An arginine on one helix of the target did double duty in the starting complex, forming a salt bridge with a glutamate of the binder while lying against a phenylalanine from the same loop. The target was a VapC family toxin from a type II toxin-antitoxin system of Halobacteria, and the binder was a 121-residue nanobody. Every structure and binding effect here was computed rather than measured.

Target sequence: MTGLAGFRPTTDGPTGLFLDTSALFAYFHPETDEHEEARAFLTAVGNNDIPFRPLTTSTYVVDELATLLLSKGTHELACTALERTLDSDAITVLPETDDRFAEARSGFERYDDHEISFTDQLIAVTMRDEGTDHVFAYDGDFETLGFEQLPRR

Starting nanobody: EVKLVESGGGLVQPGGSLRLSCAASGRMGEVDFIGWYRQTPGKQRDLVAGIEPLDFYDYGDSVKGRFTISRDNTKNTVYLQMNSLKPEDTAVYYCAADQGSRYSKEDKYYWGQGTQVTVSS

Predicted starting complex, target first:
């Protein structure tokens, strides 16, 4: 797993991992620069070579992913990604709540010296509620929000 | 490389059931697809069912609801449960594994030798 050195958890045991839109987009869209890496990483996770579990994402991520795949790919690819993500027994899709939304708003207002999107704030709130410290994402600034963002630079 | 050995084919009446097994060995950590294809004479191999990482399942339209693919990772074995079999399901069934992204052009496919399934009316 030499090419996946930046994807290791900080602990030796099973470690929760949140899947961000940019990571899932790279996984599903074959023309992205990160496609082969995202495939290799999640293949290793799915085959239990890297102990990331449980895997989580959120309804906001699924919404954003489908929209992005429709825009940058095809309707068929977007439908496939929805089916795979929603129907997988390996991925838990977490709901948004009013409390999470309100907390995300507060965080968004607090981080005025960083260009952290509202969606990333909502992901951060969701991850904190679930006790998940690691996120797979190719964009955003989850390290500023206090998370281990994979891959490490 | 990956080595695949199929078993479980045979003759069955319409409406019957069969369970195919595919024993896989070799370098499985890089396999991003494993599943079943079938071929009738004069045609290309068609996807029947497959499993991708993160338990993503894919089924051909003609078998959805009738066939179920499953995997036992402790034995590196993939199963195809075939229910409500029809004469048009008659084919040679091949286990296949892909070392590479199913969404890229750089695929390396490994194939078993095939097992015959015959559904006679």
């Amino acid at each position: 797993m030499t090419g996946l050195a930046g994807f290791r958890p900080t602990t030796d045991g099973p470690t929760g991992l949140f899947l961000d839109t940019s990571a899932l987009f790279a996984y599903f869209h074959p023309e992205t620069d990160e496609h082969e890496e995202a495939r290799a990483f999640l293949t290793a996770v799915g085959n239990n070579d890297i102990p990331f579990r449980p895997l989580t994402t959120s309804t906001y991520v699924v919404d954003e992913l489908a929209t992005l795949l429709l825009s940058k790919g095809t309707h068929e690819l977007a439908c496939t990604a929805l089916e795979r993500t929603l129907d997988s027994d390996a991925i838990t899709v977490l709901p948004e709540t009013d409390d999470r939304f309100a907390e995300a708003r507060s965080g968004f207002e607090r981080y005025d010296d960083h260009e952290i999107s509202f969606t990333d704030q909502l992901i951060a709130v969701t991850m904190r509620d679930e006790g998940t410290d690691h996120v797979f994402a190719y964009d955003g600034d989850f390290e500023t929000l206090g998370f281990e963002q994979l891959p490490r630079r | 490389e990956v080595k695949l050995v199929e078993s479980g084919g045979g003759l069955v009446q319409p409406g019957g059931s069969l369970r195919l097994s595919c024993a896989a060995s070799g370098r499985m950590g890089e396999v991003d697809f494993i599943g079943w294809y079938r071929q009738t004479p004069g045609k290309q191999r068609d996807l029947v069912a497959g499993i991708e990482p993160l338990d993503f399942y894919d089924y051909g339209d003609s078998v959805k609801g009738r066939f179920t693919i499953s995997r036992d990772n402790t034995k590196n074995t993939v199963y195809l449960q075939m229910n409500s079999l029809k004469p048009e399901d008659t084919a040679v069934y091949y286990c296949a594994a892909d070392q590479g992204s199913r969404y890229s052009k750089e695929d390396k496919y490994y194939w078993g030798q095939g097992t015959q399934v015959t559904v006679s009316s």

Numbering runs sequentially along each chain, not by an antibody scheme. The arginine was target R84, and its partners were E52 and F56 of CDR2. The CDR1 backbone hydrogen-bonded to target N47, and CDR3 lay against target R39.

The first candidate, R102F in CDR3, outperformed the starting sequence in predicted binding. The binder's arginine had sat near the like charge of target R84, whereas the phenylalanine settled against target G3, L4, E36, E37 and A40. The swap probably both relieved a repulsion and covered nonpolar surface, including the carbon stems of the glutamates. Binder E52 gained a hydrogen bond to target Y27 and binder L54 reached target A90, while binder Y103 left target H35. This became the parent sequence.

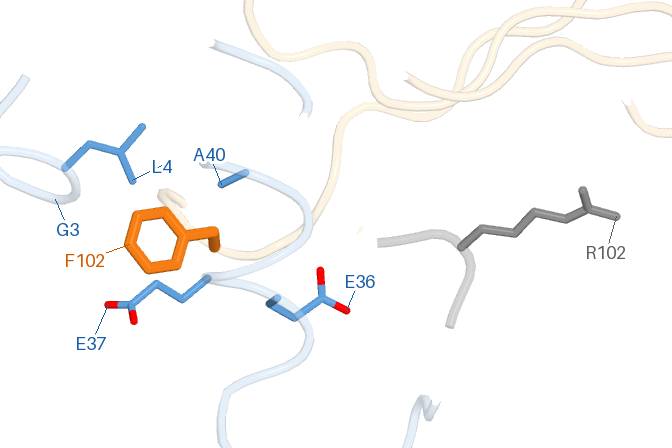
R102F beside target G3, L4, E36, E37 and A40, with the old side chain in gray, the new one in orange and target residues in blue. Each close-up shows one of several predicted models, with close polar atoms joined by dashes; the text follows the consensus of the predictions, so the two can differ.

As a result of G29F in CDR1 and F102E in CDR3, much predicted affinity was lost. Binder G29 had hydrogen-bonded through its backbone to target N47, and F102 had covered the patch around target E36 and E37. The candidate could not be placed reliably, so it had no new contacts to read. A glutamate beside those acids seemed a likely problem, though replacing the flexible glycine may also have hurt.

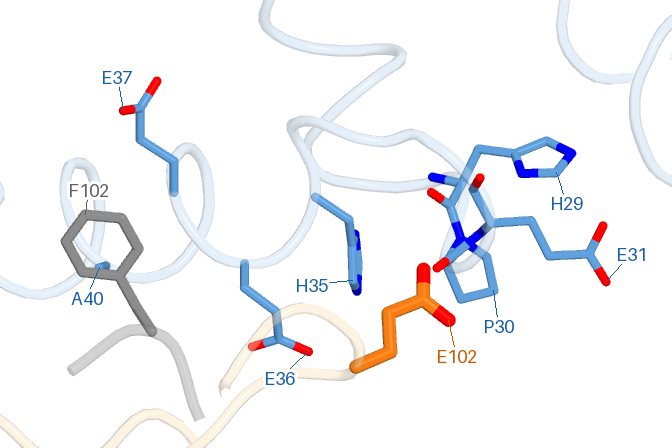
F102E with target residues including H35, E36, E37 and A40.

For F56W in CDR2 with Y103W in CDR3, binding was expected to fall. Binder F56 had nestled among target Y27, F28, R84, S88 and I91, while Y103 by now only grazed target G3, L4 and A40. No trustworthy complex emerged. The indole may have been too large for the phenylalanine's pocket, but the two swaps were not separated.

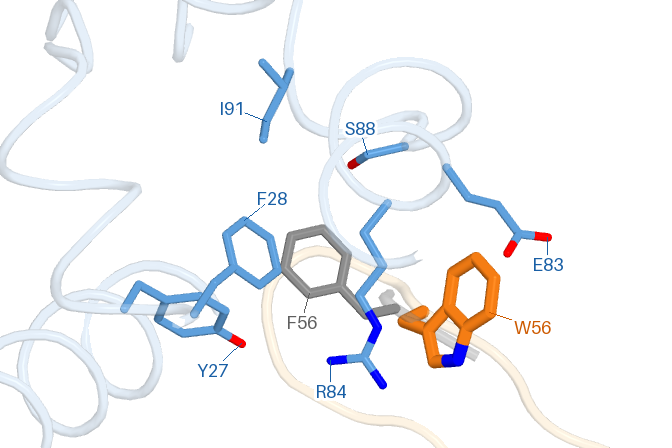
F56W among target Y27, F28, E83, R84, S88 and I91.

My read of the prediction for F56D alone was a large loss in affinity. The ring that had filled the pocket was gone, and the nanobody had no convincing position on the target. An aspartate might have seemed a partner for target R84, but it would be costly to strip of water among aromatic and aliphatic side chains.

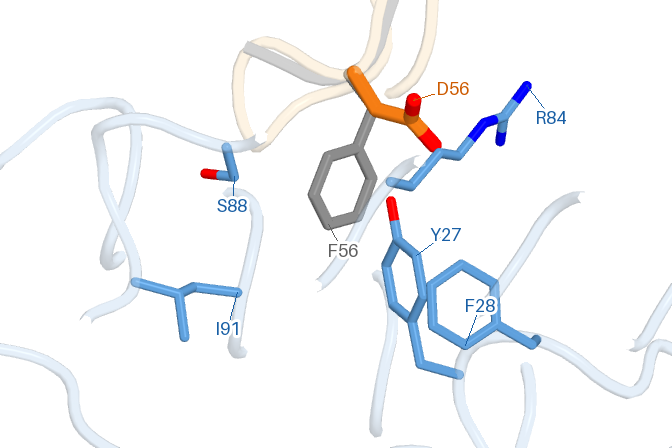
F56D with target Y27, F28, R84, S88 and I91.

The candidate carrying F56N and Y103V fell far short of the parent sequence in predicted binding. It gave up the well-packed CDR2 ring and a marginal CDR3 contact, and its placement was uncertain. Since asparagine is neutral, I suspected that a small polar group suited the pocket poorly even without a charge, although the valine's share was unknown.

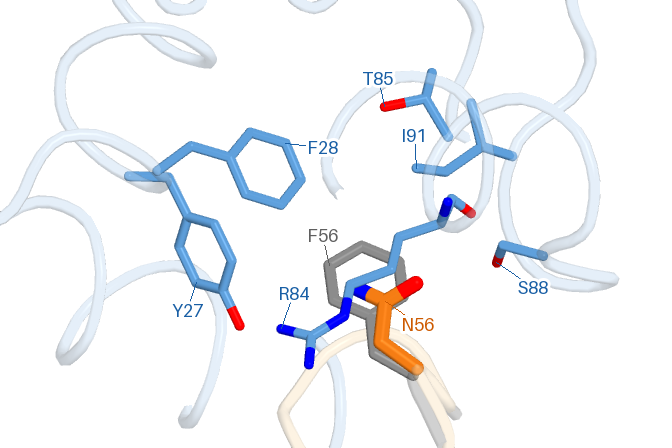
F56N with target Y27, F28, R84, T85, S88 and I91.

As a result of E52I in CDR2, modelled affinity dropped steeply. The glutamate had formed salt bridges with target R39 and R84 and a hydrogen bond with target Y27. Isoleucine can do neither, and no dependable pose was found. This part of the site apparently called for a polar, preferably acidic, partner.

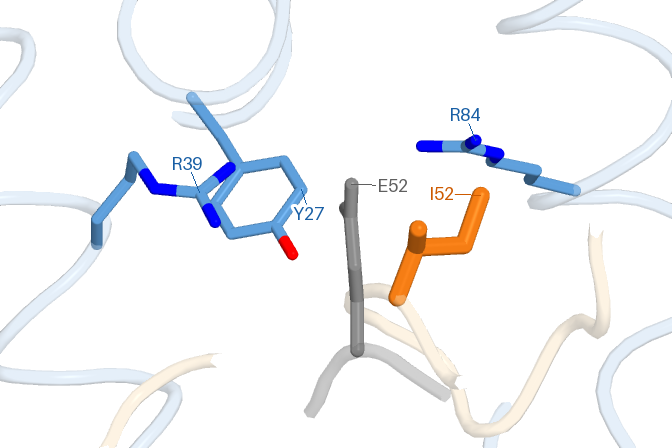
E52I beside target Y27, R39 and R84.

For D32H in CDR1 with G100Y in CDR3, binding was expected to rise. Binder D32 had paired with target R39 but also sat close to the like charge of target E36. The histidine packed against target R39 and T43 without that conflict. Where the glycine had hardly reached target E36, the tyrosine lay against it and made a hydrogen bond. Together these changes seemed to outweigh the loss of the salt bridges from binder D32 and E52 to target R39, and of the bond from binder G29 to target N47. Both swaps entered the parent sequence, with neither tested alone.

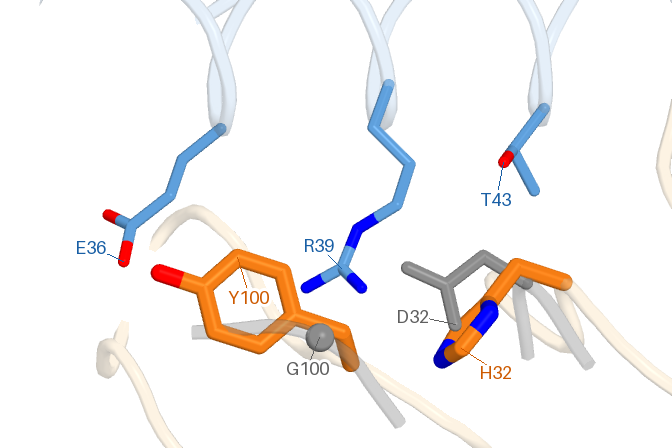
D32H and G100Y with target E36, R39 and T43.

I read the computed result for D98T in CDR3 as a loss in affinity. Neither side chain held a lasting contact with the target, so the effect was presumably indirect. Binder Y100 lost its hydrogen bond to target E36, and F102 its packing there. Binder H32 gained a hydrogen bond and D107 a salt bridge to target R39, but D107 also came near the negative charge of target E36.

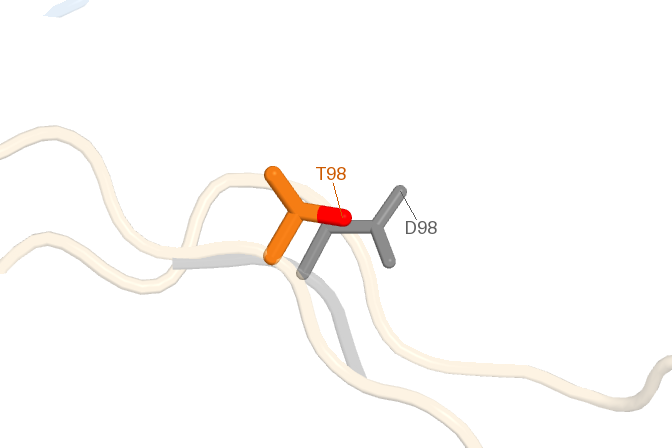
D98T, with no target residue close enough to draw.

The Y100R candidate underperformed the parent sequence in predicted binding. The arginine made a salt bridge with target E36 in place of the tyrosine's hydrogen bond and packing. Binder K105 came to rest on that glutamate too, while binder H32 slipped off target R39 and binder L54 off target I91. A complementary charge was apparently worth less here than a ring that could both pack and bond.

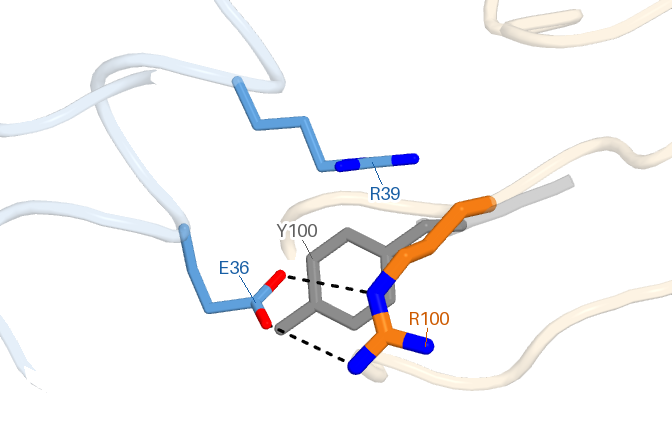
Y100R with target E36 and R39.

As a result of D58E in CDR2, predicted affinity was neither gained nor lost. The aspartate had formed a salt bridge with target R84, which the longer glutamate only brushed, and binder Y103 picked up packing on target G3. Either that bridge contributed little or the new contact offset it. The parent sequence kept D58.

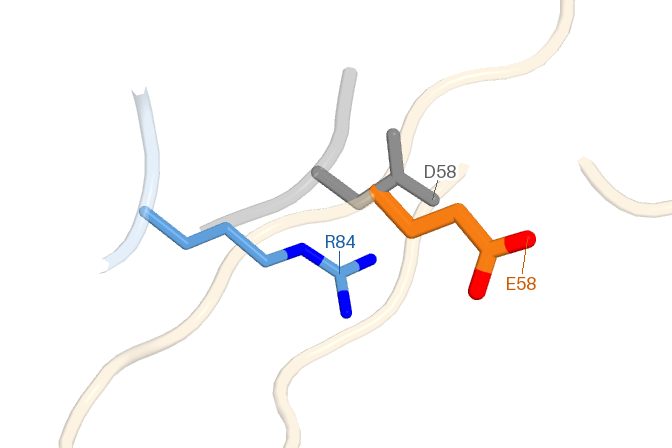
D58E beside target R84.

For G29S in CDR1 with K105N in CDR3, the expectation was weaker binding. Serine skimmed target N47 and D49 just as glycine had, and asparagine gave up the lysine's faint contact with target E36. The cost may have arisen nearby, where binder H32 lost its packing on target R39 and binder Y100 its hydrogen bond to target E36. I could not assign it to either swap.

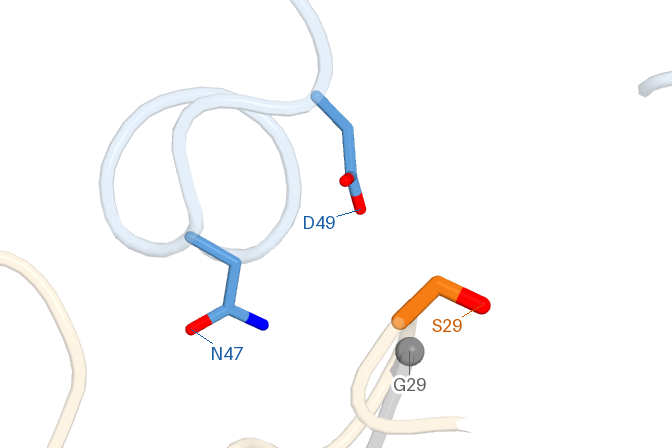
G29S near target N47 and D49.

My read on L54F in CDR2 was a large loss in predicted affinity. The leucine had fitted among target L42, L55, A90 and I91, with its backbone hydrogen-bonded to target S88. With phenylalanine there was no reliable complex. Both residues are hydrophobic, so the likelier trouble was the size and shape of the rigid ring.

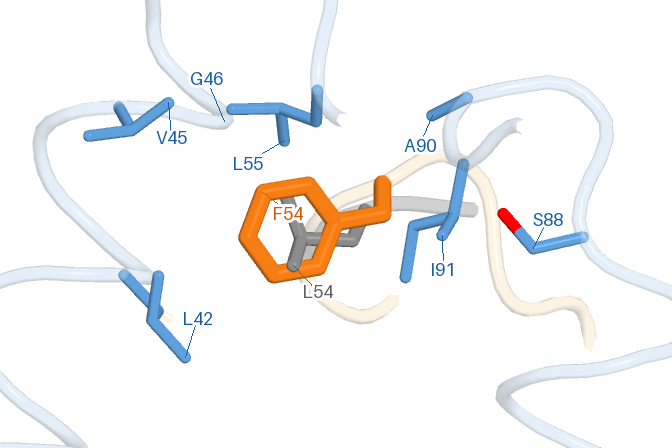
L54F among target L42, V45, G46, L55, S88, A90 and I91.

The candidate combining L54V and F56N trailed the parent sequence by a wide margin in computed binding. It altered the neighbouring CDR2 side chains that had packed around target I91, and it could not be positioned with confidence. Valine may have been too short to replace leucine, but F56N had already appeared in one large loss and could have accounted for this one.

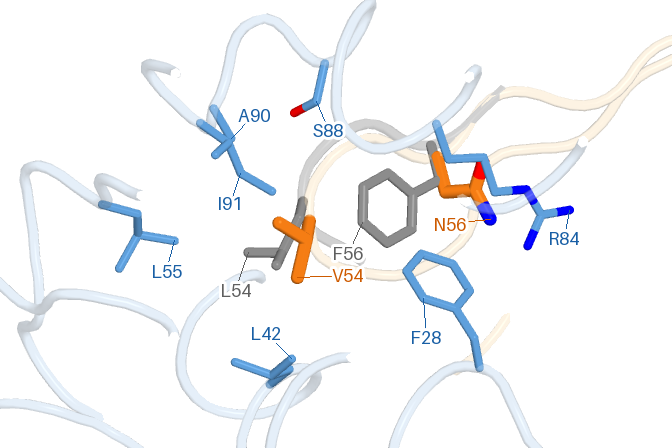
L54V and F56N with target F28, L42, L55, R84, S88, A90 and I91.

As a result of F33W in CDR1 and Y103V in CDR3, predicted affinity was gained. Binder position 33 made no persistent target contact with either ring. Binder Y103 had by now drifted out of contact, whereas the valine packed against target T2. Binder P53 also gained target G46, while binder L54 lost target I91. The valine offered the visible explanation, but the tryptophan might have helped by shaping the loops. Both were carried forward.

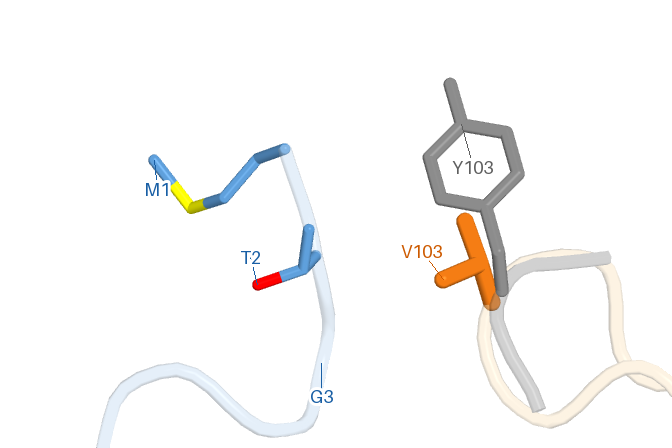
Y103V beside target M1, T2 and G3.

For S101D in CDR3, binding was expected to weaken. Neither residue engaged the target steadily, but both neighbours suffered: binder Y100 lost its hydrogen bond to target E36, and F102 came away from target E36 and E37. An added negative charge plausibly pushed the loop off this acidic stretch of helix.

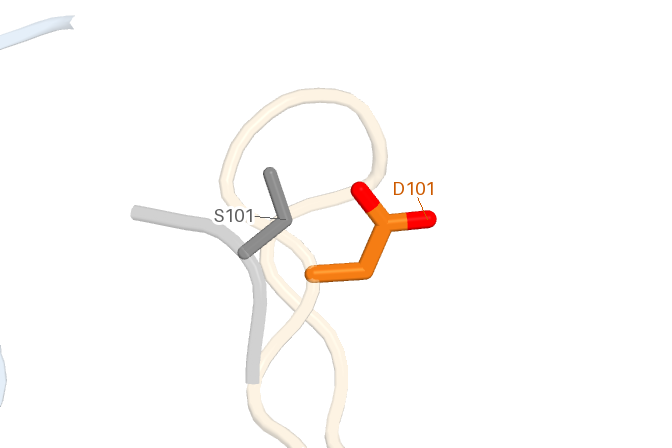
S101D, with no target residue within drawing range.

My read on D98T, now made in the newer parent sequence, was no real difference in predicted affinity. The position again stayed clear of the target. Binder E30 gained packing on target A40 and binder D107 a salt bridge to target R39, while binder F102 lost target E36 and E37 and binder V103 lost target T2. This time the hydrogen bond from binder Y100 was not lost, which may explain the milder result. The swap was not kept.

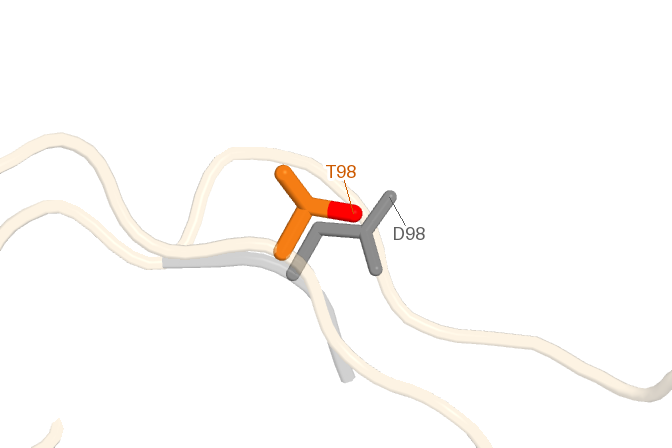
D98T, shown without target residues because none lies close enough.

The candidate with V31I in CDR1 and F56I in CDR2 greatly underperformed the parent sequence in modelled binding. Binder V31 had bonded to target N47 through its backbone, which isoleucine could in principle also do, but there was no credible pose to check. I suspected position 56, where a branched aliphatic group would poorly mimic a flat ring against target Y27 and F28, though the pairing left that unproven.

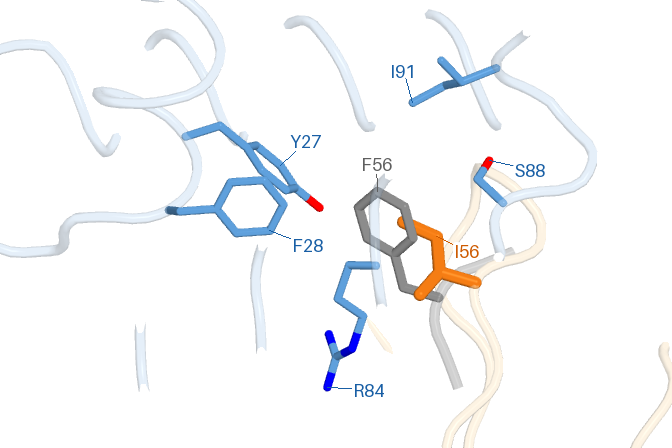
F56I among target Y27, F28, R84, S88 and I91.

As a result of Y57K in CDR2, affinity was predicted to increase. The lysine, like the tyrosine, made only glancing contact with target R84, so its own contacts did not explain the gain. Elsewhere, binder P53 packed against target N47, framework R71 hydrogen-bonded to the same asparagine, and binder D55 bonded to the backbone of target D89. The loop may have settled more favorably, and the swap was kept.

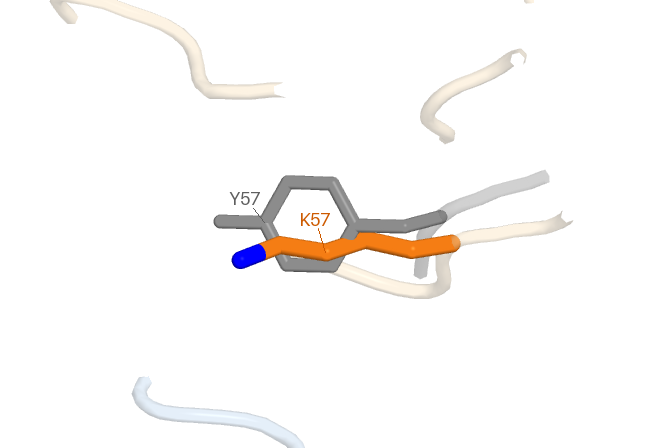
Y57K, with no target residue near enough to be shown.

That candidate was the best of the run, carrying D32H, F33W, Y57K, G100Y, R102F and Y103V. Its predicted binding was far better than the starting nanobody's, and its interface was modelled with confidence.

Final nanobody: EVKLVESGGGLVQPGGSLRLSCAASGRMGEVHWIGWYRQTPGKQRDLVAGIEPLDFKDYGDSVKGRFTISRDNTKNTVYLQMNSLKPEDTAVYYCAADQYSFVSKEDKYYWGQGTQVTVSS

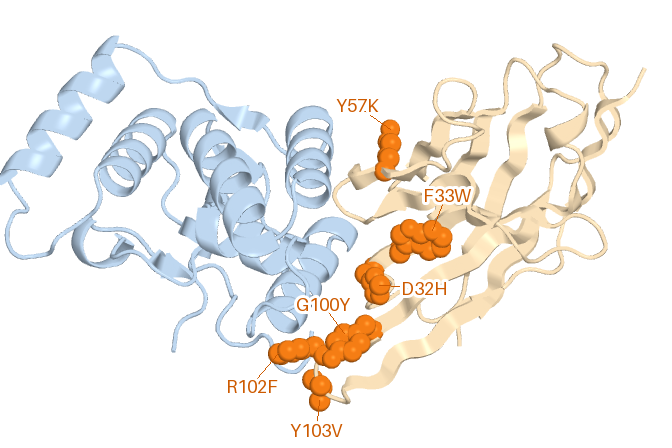
The whole final complex, with the target in pale blue, the binder in pale orange and the side chains that differ from the start as orange spheres.

Above all, the predictions favored a binder that preserved its CDR2 core. That meant a glutamate at 52 for target Y27 and R84, a leucine at 54 for the hydrophobic hollow around target L42, L55 and A90, and a phenylalanine at 56 among target Y27, F28, R84, S88 and I91. Every candidate that altered one of these fared worse, even with another hydrophobic residue at 54 or 56, although several carried a second swap.

In CDR3 they favored neutral rings against the helix bearing target E36 and E37: a tyrosine at binder position 100 to pack and hydrogen-bond, and a phenylalanine at 102. Around these, the preferred design had binder H32 on target R39 and T43, binder V103 on target T2, and the backbone of binder V31 bonded to target N47. Binder K64 and K105 added salt bridges to target E83 and E36 respectively, and binder K57 seemed to help indirectly. The predictions argued against charged side chains at binder positions 100 to 102, even one that formed a salt bridge, and against nearby swaps that pulled binder Y100 out of its hydrogen bond with target E36.